The target is a HEPN domain-containing protein from Archaea.

Target sequence: MMDAAEEQRMLEQKVGKALEEARAKLDLAMDNLSKGGTDSVKKVWLAEEASEYCSLLYSLTYGLEDEDPPVPVRKRNAEPTSLVHESSESLRRATELRGKSPLEGYQYLRTAVYKLRQAHHILEKAGTKRR

Starting minibinder sequence: HKSLADKIIEEFIEEYYEILEKVEDGDEEDVKEAKEELEELADKLEEMKDNGDYDKEKLAEYVAKVKNSINFLEDYLEDLNN

A model of the two together, with the target as the first chain:
Amino acid sequence: MMDAAEEQRMLEQKVGKALEEARAKLDLAMDNLSKGGTDSVKKVWLAEEASEYCSLLYSLTYGLEDEDPPVPVRKRNAEPTSLVHESSESLRRATELRGKSPLEGYQYLRTAVYKLRQAHHILEKAGTKRR
Amino acid sequence: HKSLADKIIEEFIEEYYEILEKVEDGDEEDVKEAKEELEELADKLEEMKDNGDYDKEKLAEYVAKVKNSINFLEDYLEDLNN
Repeated sequence: MMDAAEEQRMLEQKVGKALEEARAKLDLAMDNLSKGGTDSVKKVWLAEEASEYCSLLYSLTYGLEDEDPPVPVRKRNAEPTSLVHESSESLRRATELRGKSPLEGYQYLRTAVYKLRQAHHILEKAGTKRR
Repeated sequence: HKSLADKIIEEFIEEYYEILEKVEDGDEEDVKEAKEELEELADKLEEMKDNGDYDKEKLAEYVAKVKNSINFLEDYLEDLNN
């Protein structure tokens, strides 16, 4: 028998797993970037997609679908490696805040997604120029 | 309390994520297969949107997301062949 409390617990387990997976994909992207790997665009894109999925689950789980947290100000000379690292830190903070302050955690999660998207676009443009 | 339609949409979103898992460690053939699966998923979502039984605005957002990913994989495959 499943009631509202059990359904909420299952959703929170899914969010926890999605956060772990997004952070793991971010670690793979950072490792690839640090080694000058040729597949960094794909790994950063997959990290972005995992973070977006996590963001969707998070908003559904905590009733935040109608929130539109402010996006961070875009820095003119951002480096992809720095953006990916900052995204990883934001995901970590979202994980810590999830059970304590879901709205604040969601703001960090949206920040991570935004910075990953920026990193992806920078890498995509650099890849097309190099070929 | 979610509607049946919302649960069906969540199942399609989970399918989307599962397809992307094939891309992470996949070779060119795995990426081509994932792209084909995304194309099929986009077609299913378009049909659901046209039926009128579901949240059309939310479905349109998911269709756009899937199509953007298809475009990324097309560009990725093109770059592999250059």

Every structure and binding outcome here comes from computation, not from measurement.

Q: With histidine in place of the binder's Glu24 and tyrosine in place of Phe72, would the mutant bind more weakly than the starting design, or more strongly?

A: More weakly, by prediction. His24 still touches the target's Lys25 and Leu46, but loses the salt bridge to Lys25 and a backbone hydrogen bond with Lys42. Tyr72 keeps the target's Trp45, trading Val41 and Lys42 for His120. Either change could be responsible, and neither is kept.

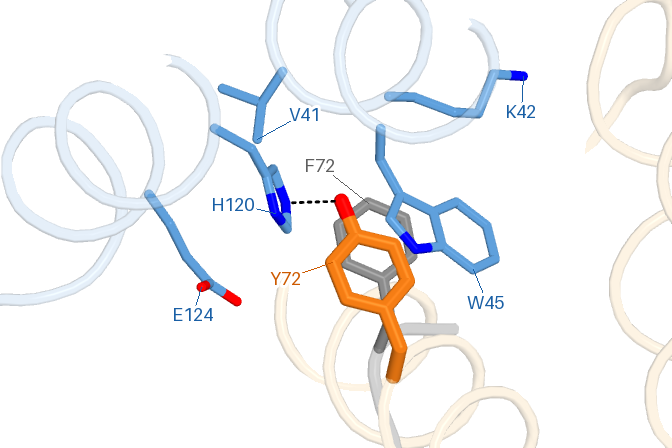
Tyrosine in place of Phe72 near the target's Val41, Trp45 and His120, with the old side chain gray, the new one orange and target residues blue. Here and below, any dashes link polar atoms that lie close in one sampled model; the discussion ignores those that don't recur across predictions.

Q: Does valine in place of the binder's Leu20 raise binding?

A: It does, by a large predicted margin. Both side chains reach from the first helix to the target's Trp45 and Glu49. With valine there, the binder's Glu14 gains a hydrogen bond to Tyr53, Tyr17 meets Glu49, and Val23 shifts from Leu46 to Trp45. The shorter side chain probably lets the helix settle better. This becomes the best design so far.

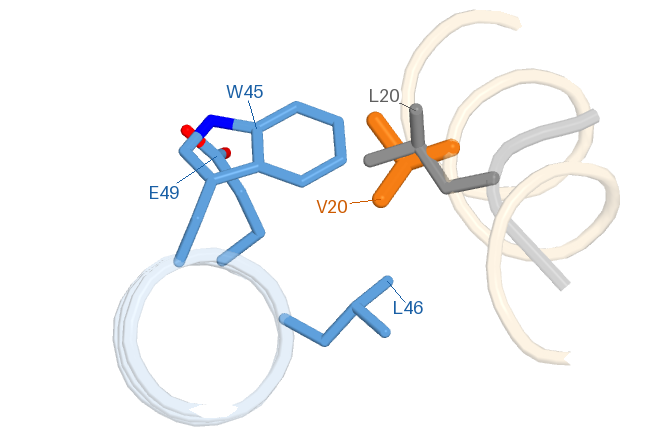
Valine in place of Leu20, with the target's Trp45, Leu46 and Glu49.

Q: What should we expect from methionine in place of the binder's Lys2, leucine in place of Glu10 and serine in place of Asp75?

A: Binding is predicted to improve on the best design so far. Lys2 had no lasting contact, whereas Met2 lies against the target's Glu7 and Leu11 and makes a backbone hydrogen bond with Glu7. Leu10 only grazes a cluster of target leucines, and Ser75 brushes Glu124. Methionine's nonpolar contact is a plausible contributor, but the credit cannot be divided. All three changes carry forward.

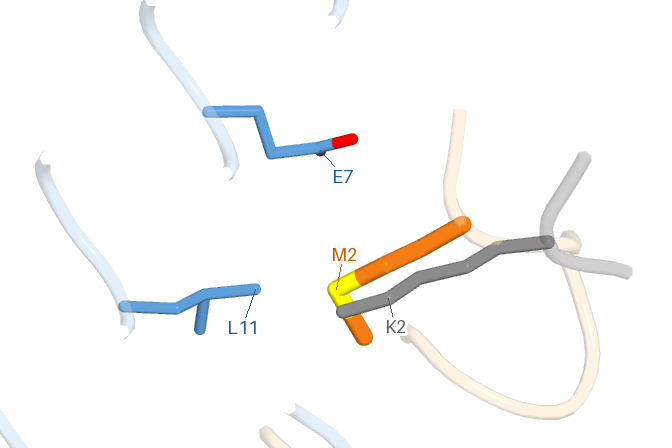
Methionine in place of Lys2 by the target's Glu7 and Leu11, with the old binder laid onto the new pose.

Q: Do isoleucine in place of the binder's Leu10, tyrosine in place of Glu21 and valine in place of Phe72 hurt or help?

A: They hurt predicted binding severely. Ile10 meets the target's Leu60, and Tyr21 removes a like-charge pairing with the target's own Glu21 while touching Lys25. Val72, however, retains only Trp45 and His120, giving up Val41 and Glu124. Losing the broad aromatic ring may be the main cost. The mutant is dropped.

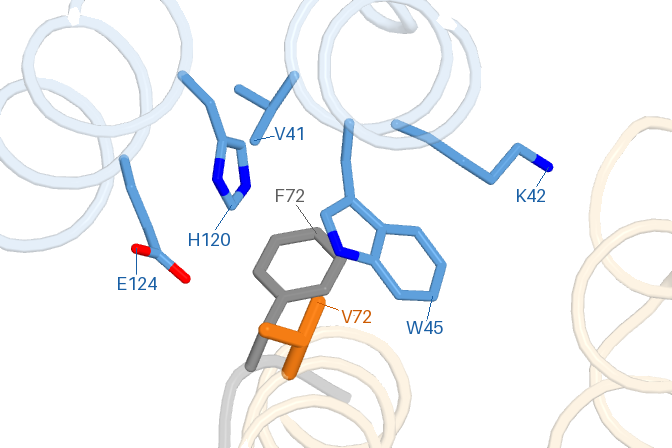
Valine in place of Phe72, with the target's Val41, Trp45, His120 and Glu124.

Q: What happens with methionine in place of the binder's Tyr62, asparagine in place of Tyr76 and glutamate in place of Asp79?

A: Predicted binding goes down. On the third helix, Tyr62 rested against the target's Leu56, while Tyr76 hydrogen-bonded to Asp39 and leaned on Lys42. None of the three replacements holds a contact, suggesting that the tyrosines supplied useful reach. The changes are discarded.

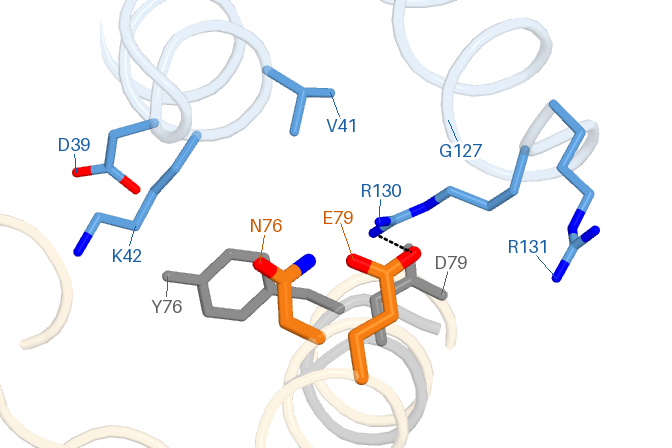
Asparagine in place of Tyr76 and glutamate in place of Asp79, near the target's Asp39, Lys42 and Arg131.

Q: Would phenylalanine in place of the binder's Tyr17, alanine in place of Glu21 and leucine in place of Glu24 weaken or strengthen binding?

A: Weaken it, the prediction says. Phe17 keeps the target's Glu49, Ala50 and Tyr53 and adds Glu21 and Lys25, while Ala21 barely reaches Leu46. Leu24 gains Leu28 but cannot form the salt bridge to Lys25. That charge pair may be worth more than the added nonpolar contact. Nothing is kept.

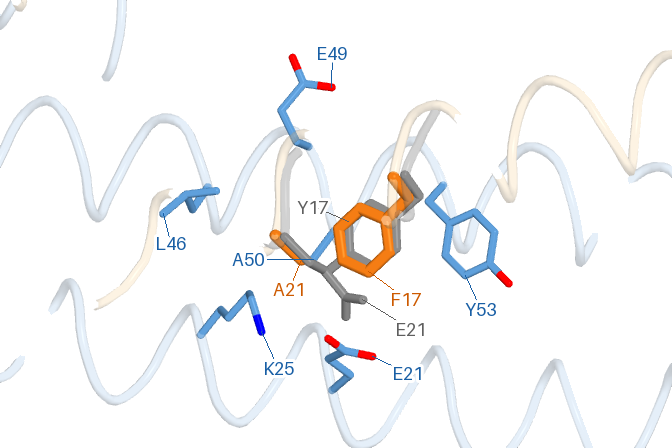
Phenylalanine in place of Tyr17 and alanine in place of Glu21, with the target's Glu21, Lys25, Glu49 and Tyr53.

Q: Do leucine in place of the binder's Lys65 and alanine in place of Tyr76 raise binding?

A: They don't; predicted binding is flat. Leu65 exchanges a salt bridge with the target's Glu49 for contact with Glu52, and the binder's Lys58 finds the backbone of Glu65. Ala76 gives up Asp39 and Lys42. A gain at one position may be cancelling a loss at the other. The best design so far stands.

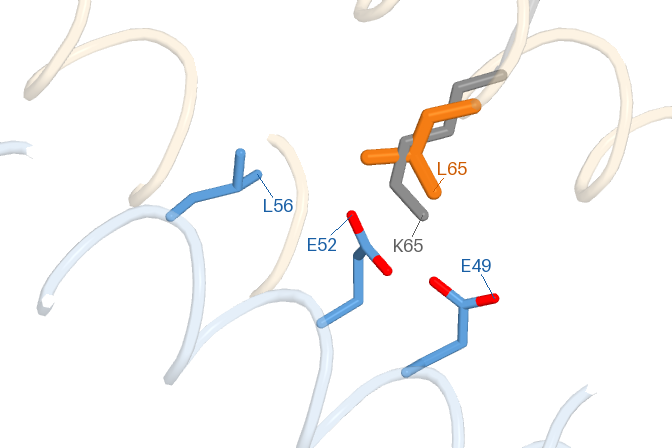
Leucine in place of Lys65, with the target's Glu49, Glu52 and Leu56.

Q: What is the outlook for alanine in place of the binder's Met2, threonine in place of Val20 and lysine in place of Ser75?

A: Binding is expected to be impaired. Ala2 lets go of the target's Glu7 and Leu11, and Lys75 finds no partner. Thr20 keeps valine's shape and contacts, but brings a hydroxyl beside Trp45, where a methyl group may suit better. These changes are left behind.

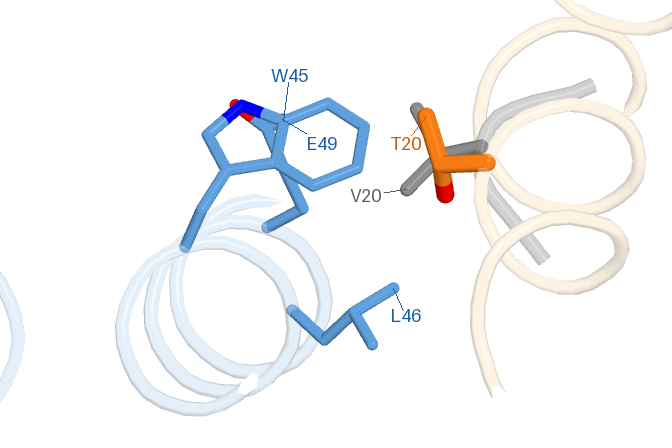
Threonine in place of Val20, with the target's Trp45, Leu46 and Glu49.

Q: Do glutamate in place of the binder's Leu10 and tyrosine in place of Phe72 hurt or help?

A: Neither, as modelled. The restored Glu10 forms a salt bridge with the target's Lys14 and touches Leu60. Tyr72 keeps all of phenylalanine's partners, so either ring seems acceptable, which hints that His24 was the liability in the first mutant. Leu10 and Phe72 stay.

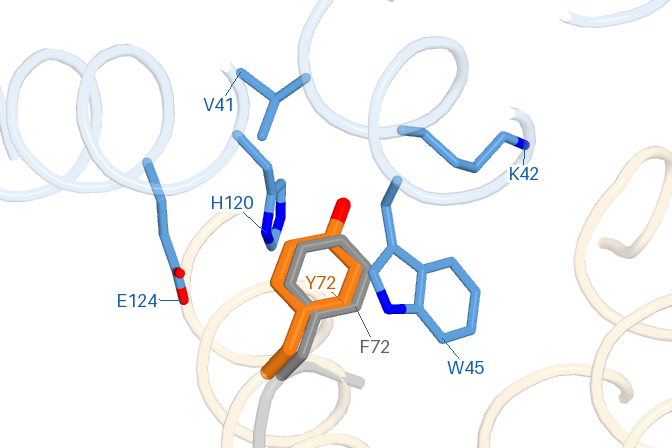
Tyrosine in place of Phe72, with the target's Val41, Trp45, His120 and Glu124.

Q: What happens with glutamine in place of the binder's Tyr16, leucine in place of Val23 and phenylalanine in place of Tyr76?

A: Computed binding falls. Removing the two tyrosine hydroxyls removes hydrogen bonds to the target's Glu49 and Asp39. Leu23 keeps Trp45 and its backbone bond with Lys42, but no longer nestles against that lysine. The lost bonds to acidic residues are a plausible cause, and the mutant is set aside.

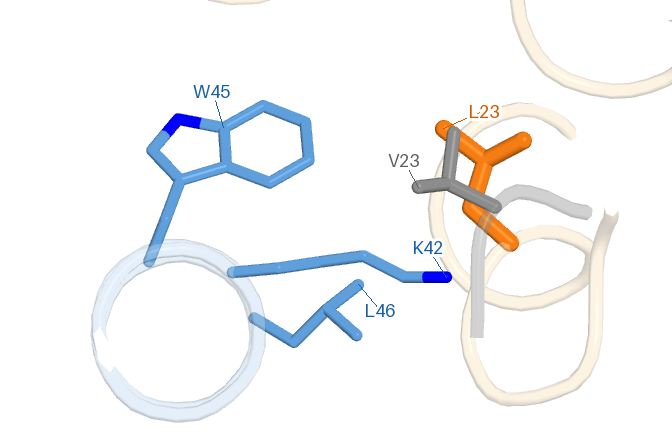
Leucine in place of Val23, with the target's Lys42, Trp45 and Leu46.

Q: Would phenylalanine in place of the binder's Val20 give weaker binding, or stronger?

A: Much weaker, by prediction. The ring touches the same target residues, Trp45 and Glu49, but contacts loosen elsewhere, at the binder's Glu24, Phe72 and Tyr76. Since leucine also fares far worse than valine, the likely reading is that bulk here disturbs how the helices sit. Val20 remains.

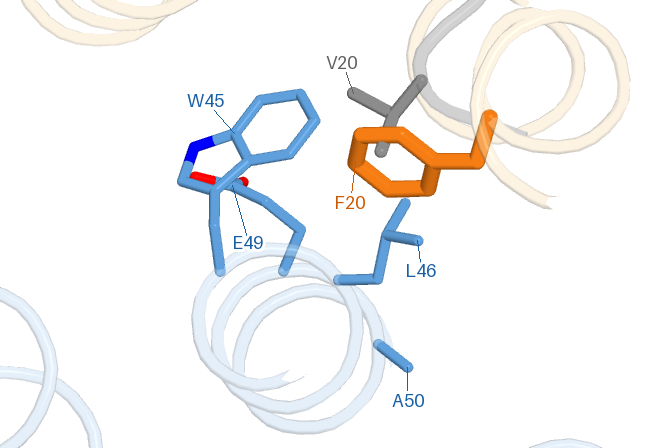
Phenylalanine in place of Val20, with the target's Trp45, Leu46, Glu49 and Ala50.

Q: Does phenylalanine in place of the binder's Leu10 raise binding?

A: It doesn't; the prediction is level. Where leucine made only glancing contact, the ring lies against the target's Met10, Leu11, Lys14 and Leu57. More contact brings no evident gain, so this position appears tolerant. The change is not adopted.

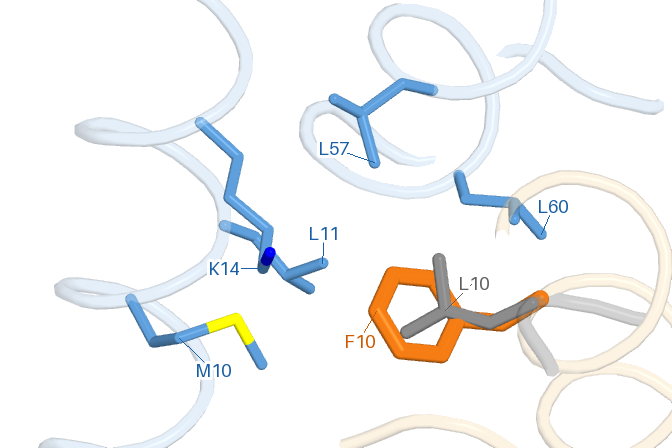
Phenylalanine in place of Leu10, with the target's Met10, Leu11, Lys14 and Leu57.

Q: What should we expect from valine in place of the binder's Ala42?

A: Predicted binding is comparable to the best design so far. This position is on the second helix, and neither side chain engages the target. The binder's Ser75 and Asp79 pick up the target's Arg131 without apparent net benefit. Ala42 stays.

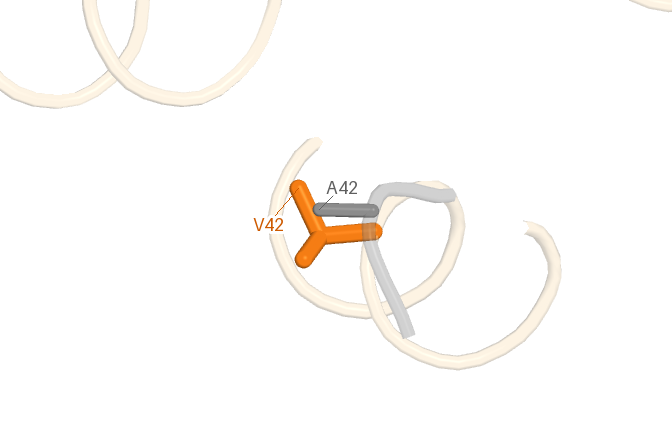
Valine in place of Ala42, with no target residue close enough to draw.

Q: Do aspartate in place of the binder's Glu14, alanine in place of Val20 and isoleucine in place of Glu24 hurt or help?

A: They hurt, in the prediction. Asp14 keeps its polar links to the target's Lys14 and Tyr53 but stops resting on the tyrosine. Ala20 no longer reaches Glu49, so it may be too small. Ile24 gains Leu28 and forfeits the Lys25 salt bridge. Any of these could contribute, and none is kept.

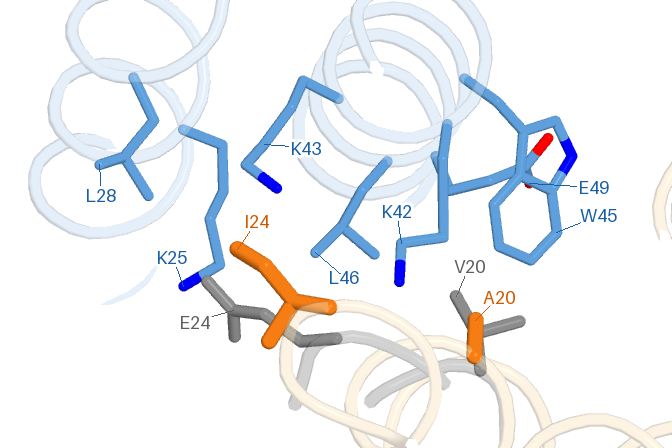
Isoleucine in place of Glu24 and alanine in place of Val20, with the target's Lys25, Leu28, Trp45 and Glu49.

Q: What happens with asparagine in place of the binder's Tyr76 and tryptophan in place of Asp79?

A: Modelled binding declines. Trp79 reaches the target's Val41 and Arg131, but Asn76 again loses Asp39 and Lys42. The new ring apparently does not make up for the missing tyrosine, and both changes are dropped.

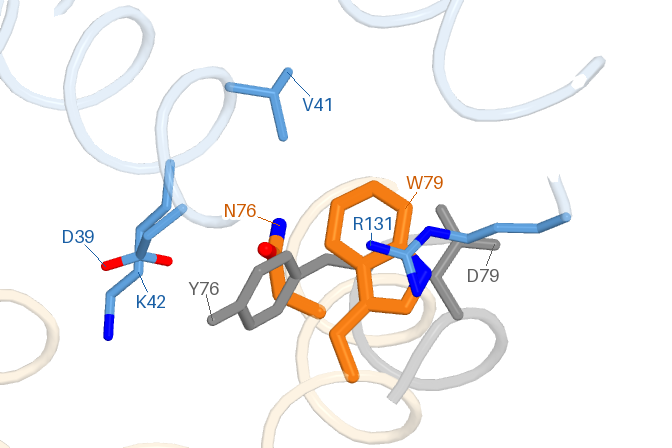
Asparagine in place of Tyr76 and tryptophan in place of Asp79, with the target's Asp39, Val41, Lys42 and Arg131.

Q: Would alanine in place of the binder's Ile8 and isoleucine in place of Lys65 give weaker binding, or stronger?

A: Stronger, by prediction. Neither residue at position 8 has a lasting target contact. Ile65 gives up the salt bridge to the target's Glu49 and settles against Glu52 and Leu56, while the binder's Lys58 again bonds to the backbone of Glu65. A nonpolar side chain probably suits this spot, although Ala8 could help indirectly. Both changes are kept.

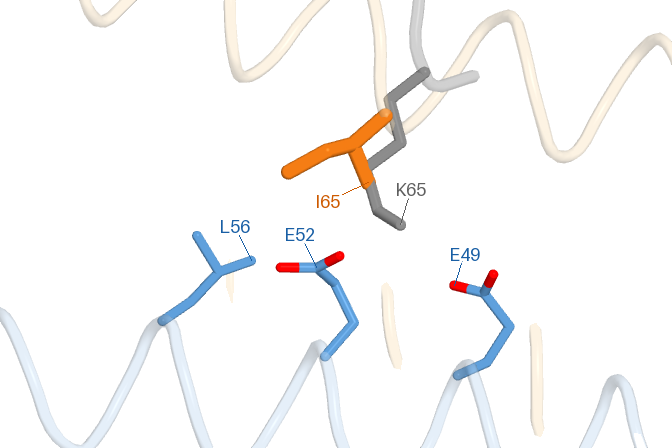
Isoleucine in place of Lys65, with the target's Glu49, Glu52 and Leu56.

That mutant is the best overall, carrying Met2, Ala8, Leu10, Val20, Ile65 and Ser75. It is predicted to bind far better than the starting design, with a confidently modelled interface.

Final sequence: HMSLADKAILEFIEEYYEIVEKVEDGDEEDVKEAKEELEELADKLEEMKDNGDYDKEKLAEYVAIVKNSINFLESYLEDLNN

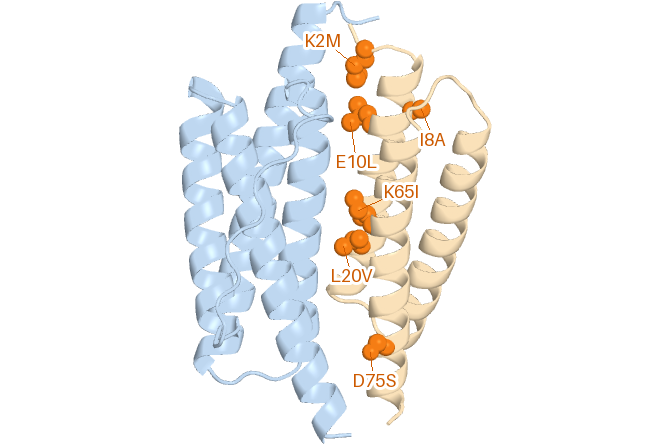
The final complex, with the target pale blue, the binder pale orange and side chains that differ from the start as orange spheres.

For this target, the predictions favor an interface carried by the binder's first and third helices. The clearest preference is for compact, nonpolar valine at position 20, against the target's Trp45 and Glu49. Leucine and phenylalanine there are strongly disfavored, and mutants containing alanine or threonine also fall short. Around it, the binder's Val23, Leu73 and an aromatic ring at 72 cover Trp45, while Ile13, Glu14 and Tyr17 surround the target's Tyr53.

The remaining preferences are less certain because they come from combined changes. They favor glutamate at binder position 24 for the target's Lys25, tyrosines at 16 and 76 for Glu49 and Asp39, Tyr62 and Ile65 against Leu56, and Met2 beside Leu11. Positions 10 and 42 look tolerant. The things to avoid are bulk at 20, a small side chain at 72, and giving up the polar partners of 16, 24 and 76 for extra nonpolar contact.